Exploring a minibinder interface on a Periweissella lipoprotein

The target is a YgdI/YgdR family lipoprotein from Periweissella. Its binding site combines two stretches of chain, both offering hydrophobic side chains among polar groups.

Target sequence: MLKKLLLIPLAATSGLLLAGCGSSTLDGSYKGHLNLIGTRSTETLEFNGHHVTALQNGAKTGETGTYVLNGKQVKLNIDNAHMTFNVTNHGNDLVVTDADGIKALAHGTPYLKIAGQ

The starting design, a 93-residue minibinder with four helices: ESIKELFEELKKEASDEPTEEFLEKVIDKLKKFFDKEAKKAKKKNPEKAKRIEKFEDKLIDSMEKLYEENKASGGEFKNAKDFLDKFKKDMLN

Here is the predicted structure of the unmutated complex.
Amino acid sequence: MLKKLLLIPLAATSGLLLAGCGSSTLDGSYKGHLNLIGTRSTETLEFNGHHVTALQNGAKTGETGTYVLNGKQVKLNIDNAHMTFNVTNHGNDLVVTDADGIKALAHGTPYLKIAGQ
Amino acid sequence: ESIKELFEELKKEASDEPTEEFLEKVIDKLKKFFDKEAKKAKKKNPEKAKRIEKFEDKLIDSMEKLYEENKASGGEFKNAKDFLDKFKKDMLN
């Protein structure tokens, strides 16, 4: 439980948080609007504990995946599809930095935290 | 205009067999599509253009790899449409 601590601001500067806590996790859901060369889609990433689930239109699109939060960087794996994000805006935004497949073209796309989720 | 539309067009033109000639035709069309998209992006967002070019290279390499794997497994795909469907699934999902 580090939700109200200074963890997020420290990670915004250099990512050297230390994983001294081992319980660094994200919580809630983040929604991204993707435009992949004219193909538009909306994807929600639901983080719960050390697991992440991708949803489209409220429906799970694959198996529950895992992720690692290391400093201000999130690396997730859902069905062997990897994505990497920078955590910004005090933990409210996950900004795509890399991904497998066509989602690599989503670089810079923000996934915004959904209120009340 | 989208990559999904391009794949549907390629499937309509697909031969019965995923031959090397078919592969070269598909690769040519993919190159033309992505080169056009990278060119469109280059004026406003050169970094996006570079990412499009990088994805194009990976896409072509993956298609060549899938083709070689199909040959090595004795041609398991029944026709070129099945080959394209597998490739689309691997790269767009």

On the target, one stretch runs from Asn35 to Thr39, with Ile37 in a loop between strands. The other runs from Gly101 to His107, with Ile102 and Leu105 in a helical segment. All structures and outcomes here are computed rather than measured, and changes in binding reflect how a prediction rates each modelled interface. Each design is made from the best so far, called the incumbent, and compared with it.

Q: What does I3P + F34Y do?

A: Predicted affinity is about unchanged, so the starting design stays. Binder Ile3 grazed target Ile37 and Ile102, whereas Pro3 rests against target Gly38. Binder Phe34 sat against target Ile37, but Tyr34 only brushes target Ile102. The binder shifts, and its Lys4 leaves target Thr39. Gains and losses may cancel.

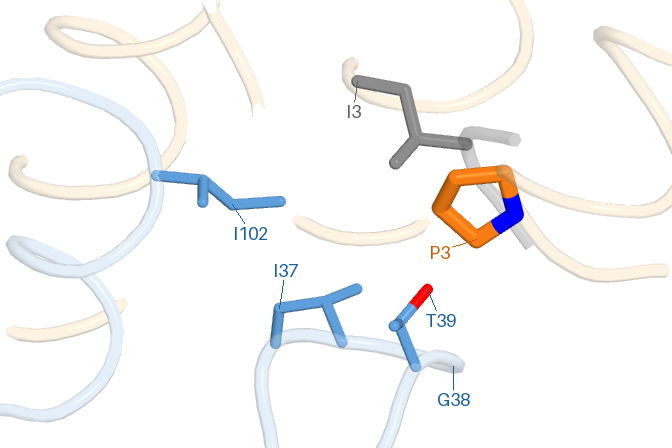
I3P beside target Ile37, Gly38, Thr39 and Ile102, with the old side chain gray, the new one orange and target residues blue. Throughout, dashed lines are the polar contacts of just the one model drawn; the description keeps to bonds found in a majority of the models.

Q: How does I3Y + I52N fare?

A: It ranks far worse. Binder Ile3 and Ile52 made only glancing contacts, the latter with target Leu105, and the new design cannot be placed reliably. Polar asparagine may suit that leucine poorly, though either mutation could be responsible.

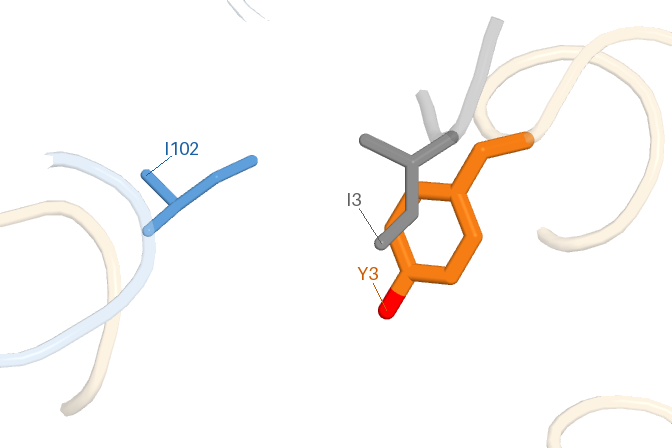
I3Y near target Ile102, with the variant overlaid on the earlier design's pose.

Q: What happens with V26T + E37K?

A: Predicted affinity rises, making this the incumbent. Binder position 26 has no lasting target contact either way, and binder Lys37 lies against target Ile37 as the glutamate did. The pose shifts, however: binder Ile3 now nestles against target Ile37 and Ile102, forming a backbone-to-backbone hydrogen bond with the former. That closer fit may explain the gain, but neither mutation can be credited alone.

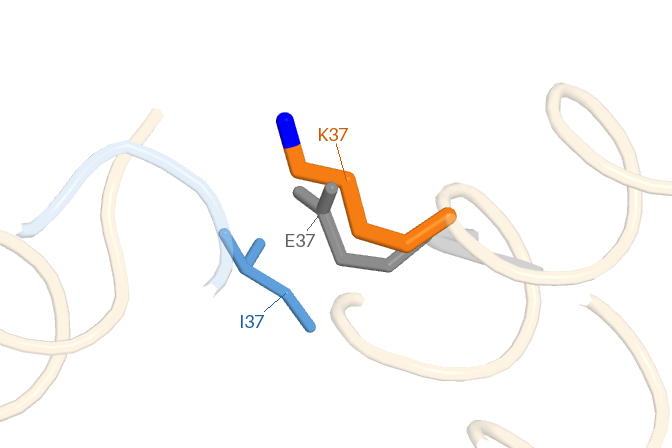
The binder's E37K beside target Ile37.

Q: And I3A + L92I?

A: This is a far poorer predicted binder, with no dependable pose. Binder Ile3 and Leu92 both leaned on target Ile102. Alanine shortens one side chain and isoleucine moves the other's branch point, so together they may loosen the hydrophobic fit.

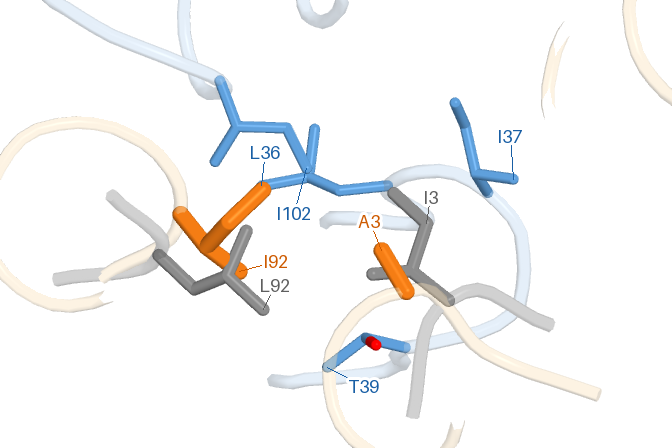
I3A + L92I with target Leu36, Ile37, Thr39 and Ile102.

Q: Where does F55Y + L92F rank?

A: It ranks worse, and its placement is uncertain. Binder Phe55 covered target Gly101, Ile102 and Leu105, while binder Leu92 met the same isoleucine. An added hydroxyl and a bulkier side chain could crowd this largely nonpolar patch.

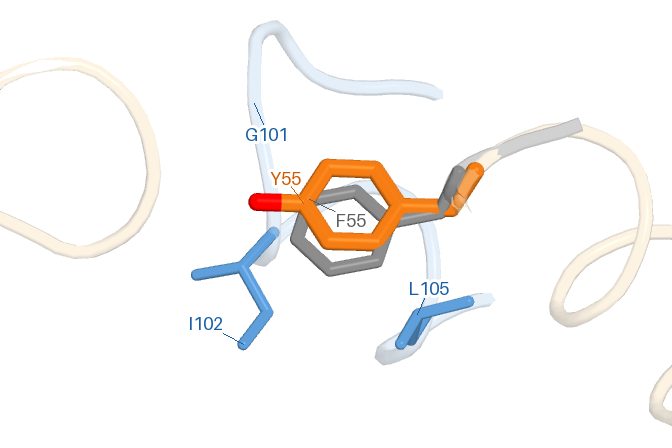
F55Y with target Gly101, Ile102 and Leu105.

Q: What comes of S2L + R51L?

A: Predicted affinity falls sharply, and no convincing pose emerges. Binder Ser2 lay against target Gly38, and binder Arg51 both touched and hydrogen-bonded to target His107. A leucine side chain cannot make that bond, a plausible cost, although position 2 may also contribute.

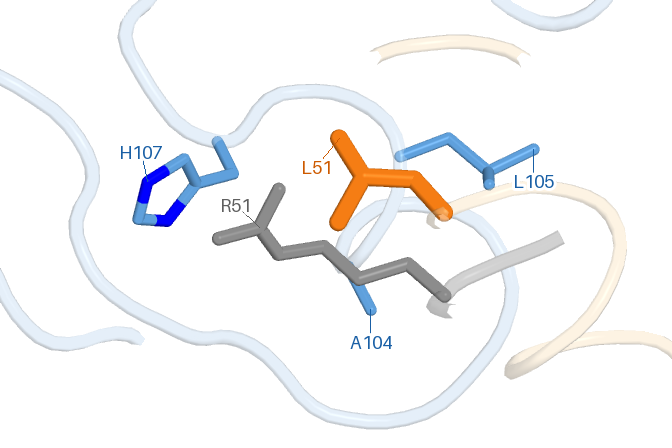
R51L with target Ala104, Leu105 and His107.

Q: How does F33Y + K37R + L92M compare?

A: It comes out behind in the prediction. Each position keeps its partner: target Ile37 for binder Tyr33 and Arg37, and target Ile102 for binder Met92. Elsewhere, binder Ser2 leaves target Gly38, and binder Ile3 loses its packing and backbone bond with target Ile37. These conservative mutations seem to unsettle the binder's N-terminus indirectly.

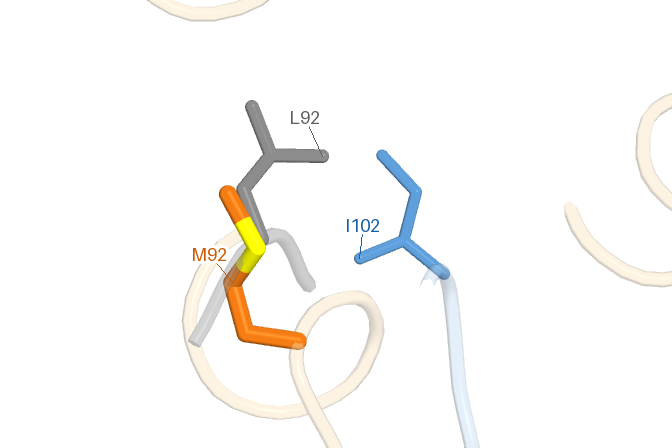
L92M beside target Ile102.

Q: What about S2V + R51H?

A: It ranks far worse and has no trustworthy pose. Again the mutations replace the binder's partners for target Gly38 and His107. Histidine can form hydrogen bonds but may lack arginine's reach, and a hydrophobic residue at binder position 2 remains another suspect.

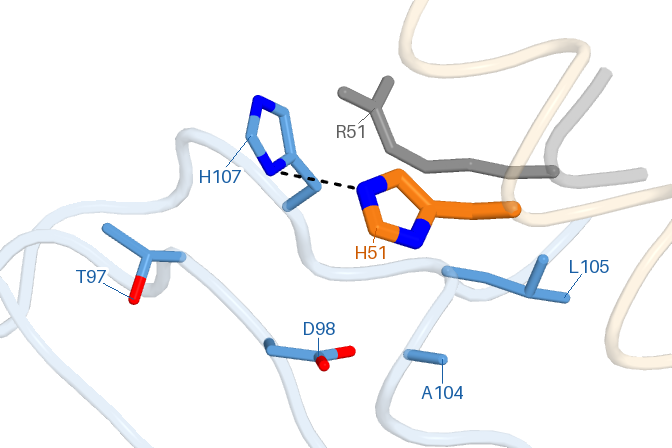
R51H with target Thr97, Asp98, Ala104, Leu105 and His107.

Q: What is the effect of K11I + K65E?

A: The design comes out ahead in the prediction and becomes the incumbent. Neither binder position makes sustained contact with the target before or after, so the contacts do not explain the gain. The binder does become more negative, but whether that matters is unknown.

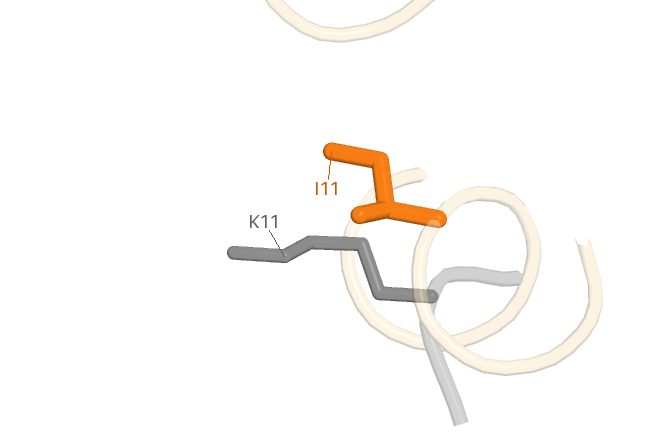
K11I, with no target residue near enough to draw.

Q: How does E1I + I3Y + I52M turn out?

A: It is a better predicted binder, and all three mutations carry forward. Binder position 1 loses a faint contact with target Ile37. Binder Tyr3 gives up the isoleucine's bond and packing there, spreading instead across target Leu36, Thr39 and Ile102. Binder Met52 keeps its predecessor's contact with target Ile37 and adds target Leu105.

Binder Met91 also regains a backbone hydrogen bond with target Ile102 that the starting design had. Meanwhile, binder Ser2 and Phe33 lose their packing, and binder Lys4 loses a backbone bond to target Thr39. Broader coverage may outweigh those losses. Since Tyr3 is tolerated here, Asn52 looks the likelier problem in I3Y + I52N.

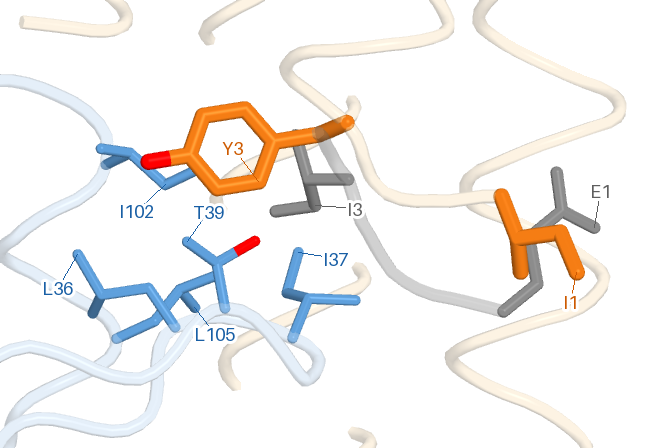
I3Y + E1I with target Leu36, Ile37, Thr39, Ile102 and Leu105.

Q: What does Y3F + D90N change?

A: Predicted affinity falls steeply. Binder Phe3 keeps target Ile102 but trades target Leu36 and Thr39 for packing and a backbone bond with target Ile37. Binder Ser2 and Phe33 regain contacts, while binder Met52 loses both partners. Binder position 90 no longer grazes target Gly101. The tyrosine hydroxyl may favor a better seating, though D90N clouds that inference.

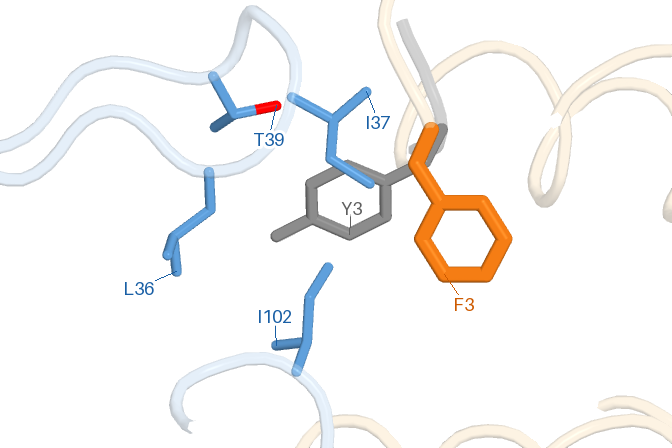
Y3F with target Leu36, Ile37, Thr39 and Ile102.

Q: Where does K48Y + M52I land?

A: It ranks better and takes over as incumbent. Binder Lys48 had no regular partner, whereas Tyr48 hydrogen-bonds to the backbone of target Ile37. Binder position 52, isoleucine once more, keeps target Leu105 but releases target Ile37. Tyrosine's rigid ring may hold its hydroxyl suitably for the target loop, a likely benefit that this pair does not isolate.

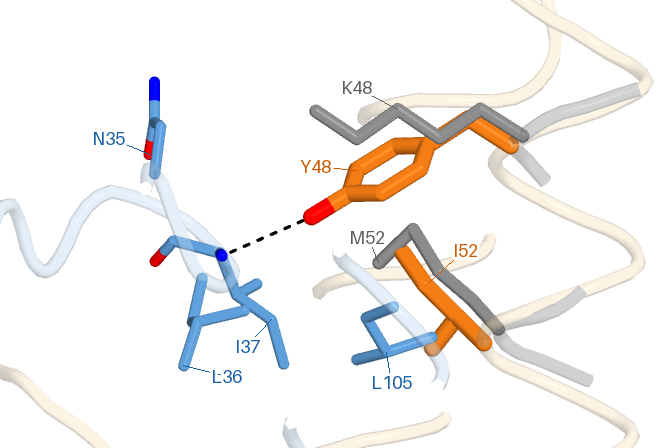
M52I + K48Y with target Asn35, Leu36, Ile37 and Leu105.

Q: What follows from K4N + L6F + M91Q?

A: The design comes out far behind in the prediction. Binder Asn4 stays against target Thr39 and adds a backbone hydrogen bond, while binder position 6 still has no steady partner. Binder Gln91 loses methionine's backbone bond with target Ile102, merely skimming it and target Gly101, and binder Leu92 loses its hold too. Binder Tyr3 swaps target Thr39 for a backbone bond with target Ile37, and binder Ser2 meets target Gly38. Glutamine has the same backbone as methionine, so the bond lost at position 91 suggests a displaced helix end.

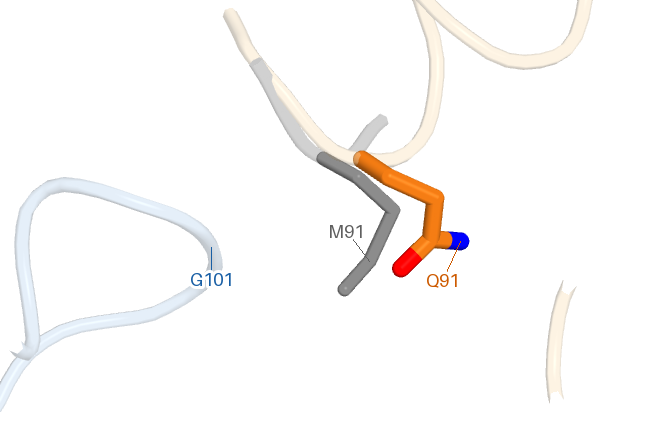
M91Q beside target Gly101.

Q: And K4N + N79T?

A: It is a poorer predicted binder. Binder Lys4 rested on target Thr39, but this time Asn4 finds no stable contact. Binder position 79 has none either way. Lysine's long carbon chain may reach the threonine more reliably, though N79T could act indirectly.

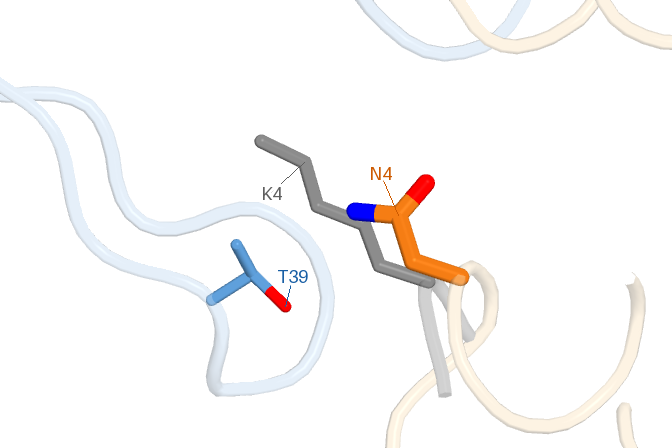
K4N near target Thr39.

Q: How does K4T + R51T perform?

A: It ranks far worse. Binder Thr4 loses lysine's contact with target Thr39. Binder Thr51 settles against target Leu105, giving up arginine's bond and packing with target His107. Binder Tyr48 also moves its hydrogen bond from the backbone of target Ile37 to that of target Leu105. Both threonines may be too short to preserve the earlier arrangement.

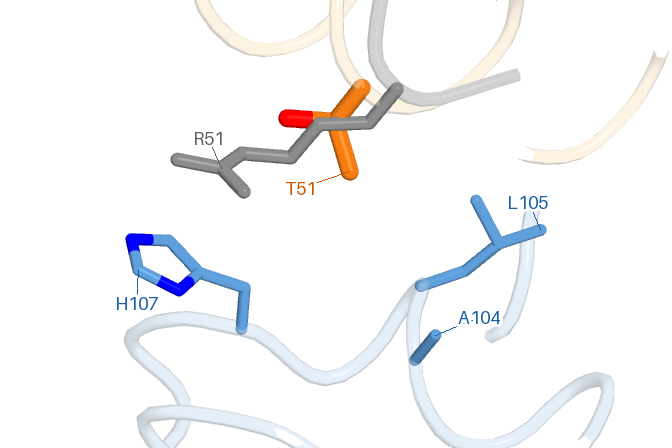
R51T with target Ala104, Leu105 and His107.

Q: What happens with Y48W + D90G?

A: Predicted affinity falls a long way. Binder Trp48 leans on target Leu105 in place of tyrosine's bond to target Ile37, and binder Ile52 loses contact with that leucine. Binder position 90 still just brushes target Gly101, which binder Met91 now presses against. Tryptophan may be the wrong shape for the bond, and glycine may weaken the binder's fourth helix.

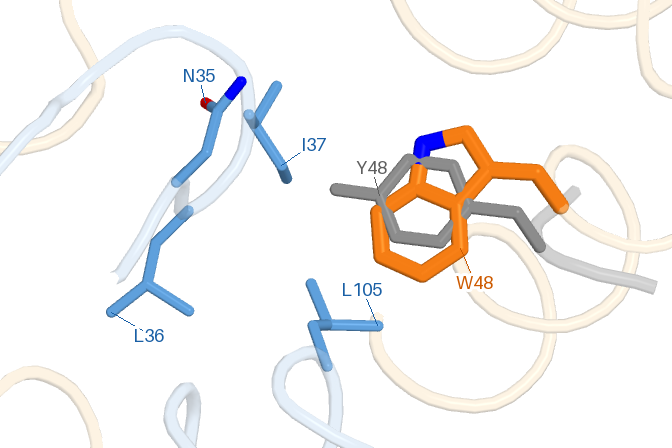
Y48W with target Asn35, Leu36, Ile37 and Leu105.

Q: What does Y3F + Y48N give?

A: It gives a much poorer predicted binder whose pose is unresolved. Binder Tyr3 lay against target Thr39 and Ile102, and binder Tyr48 bonded to the backbone of target Ile37. Asparagine is polar but may be too short for that bond, and the missing hydroxyl at binder position 3 could add to the cost.

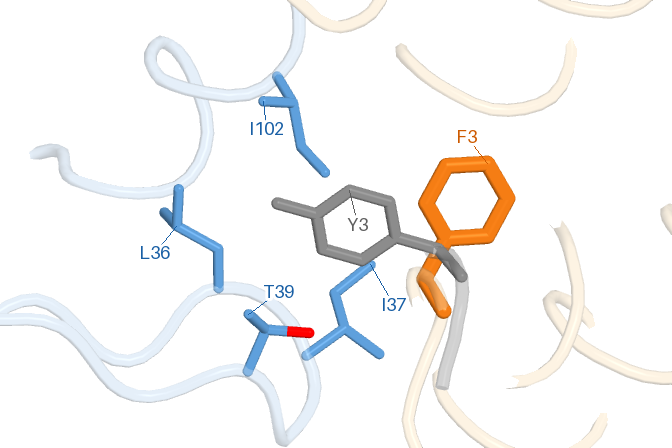
Y3F amid target Leu36, Ile37, Thr39 and Ile102.

Q: How does Y3F + Y48F fare?

A: It comes out far behind in the prediction. Binder Phe3 keeps target Ile102 but loses target Thr39. Binder Phe48 lacks the bond to target Ile37 and sits on target Leu105, which binder Ile52 leaves, while binder Ser2 picks up target Gly38. Only the two hydroxyls are removed, so at least one appears important.

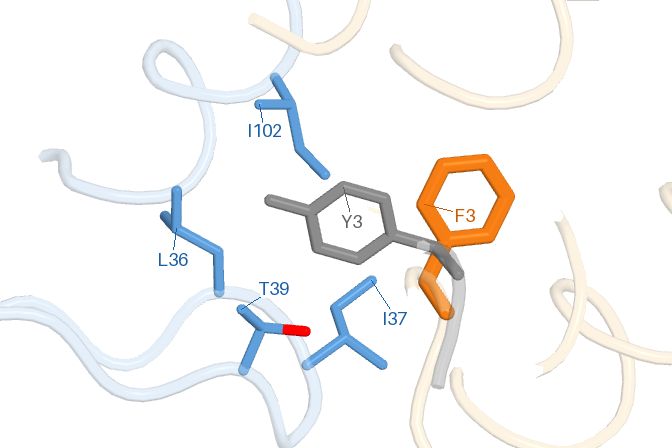
Y3F shown with target Leu36, Ile37, Thr39 and Ile102.

The best design overall is the one made by K48Y + M52I. It ranks far better than the start, and its interface is predicted with confidence. It carries E1I + I3Y + K11I + V26T + E37K + K48Y + K65E, with position 52 back at its original isoleucine.

Its sequence: ISYKELFEELIKEASDEPTEEFLEKTIDKLKKFFDKKAKKAKKKNPEYAKRIEKFEDKLIDSMEELYEENKASGGEFKNAKDFLDKFKKDMLN

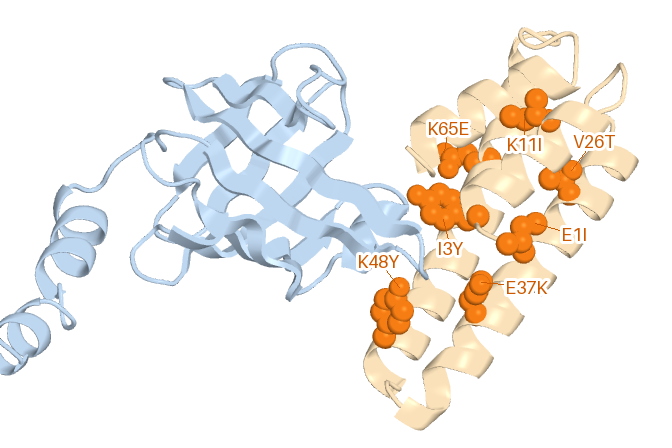
The whole final complex, with the target pale blue, the binder pale orange and side chains that differ from the start as orange spheres.

Against this target, the predictions favor hydrophobic packing supported by well-placed hydrogen bonds. Binder Phe55 covers target Gly101, Ile102 and Leu105, helped by binder Leu92 and by isoleucine or methionine at binder position 52. Binder Phe34 and Lys37 meet target Ile37, binder Tyr3 bridges target Thr39 and Ile102, and the long binder Lys4 also reaches target Thr39. Hydrogen bonds join binder Tyr48 to the backbone of target Ile37, binder Arg51 to target His107, and the backbone of binder Met91 to that of target Ile102.

On the binder, the predictions argue against removing the tyrosine hydroxyls at 3 and 48, shortening Lys4 or Arg51, adding polarity at 52, 55 or 91, and reshaping Leu92. Because the mutations come in groups, each preference is an inference, but together they point to nonpolar side chains over the target's hydrophobic patch and polar ones long enough to reach their partners.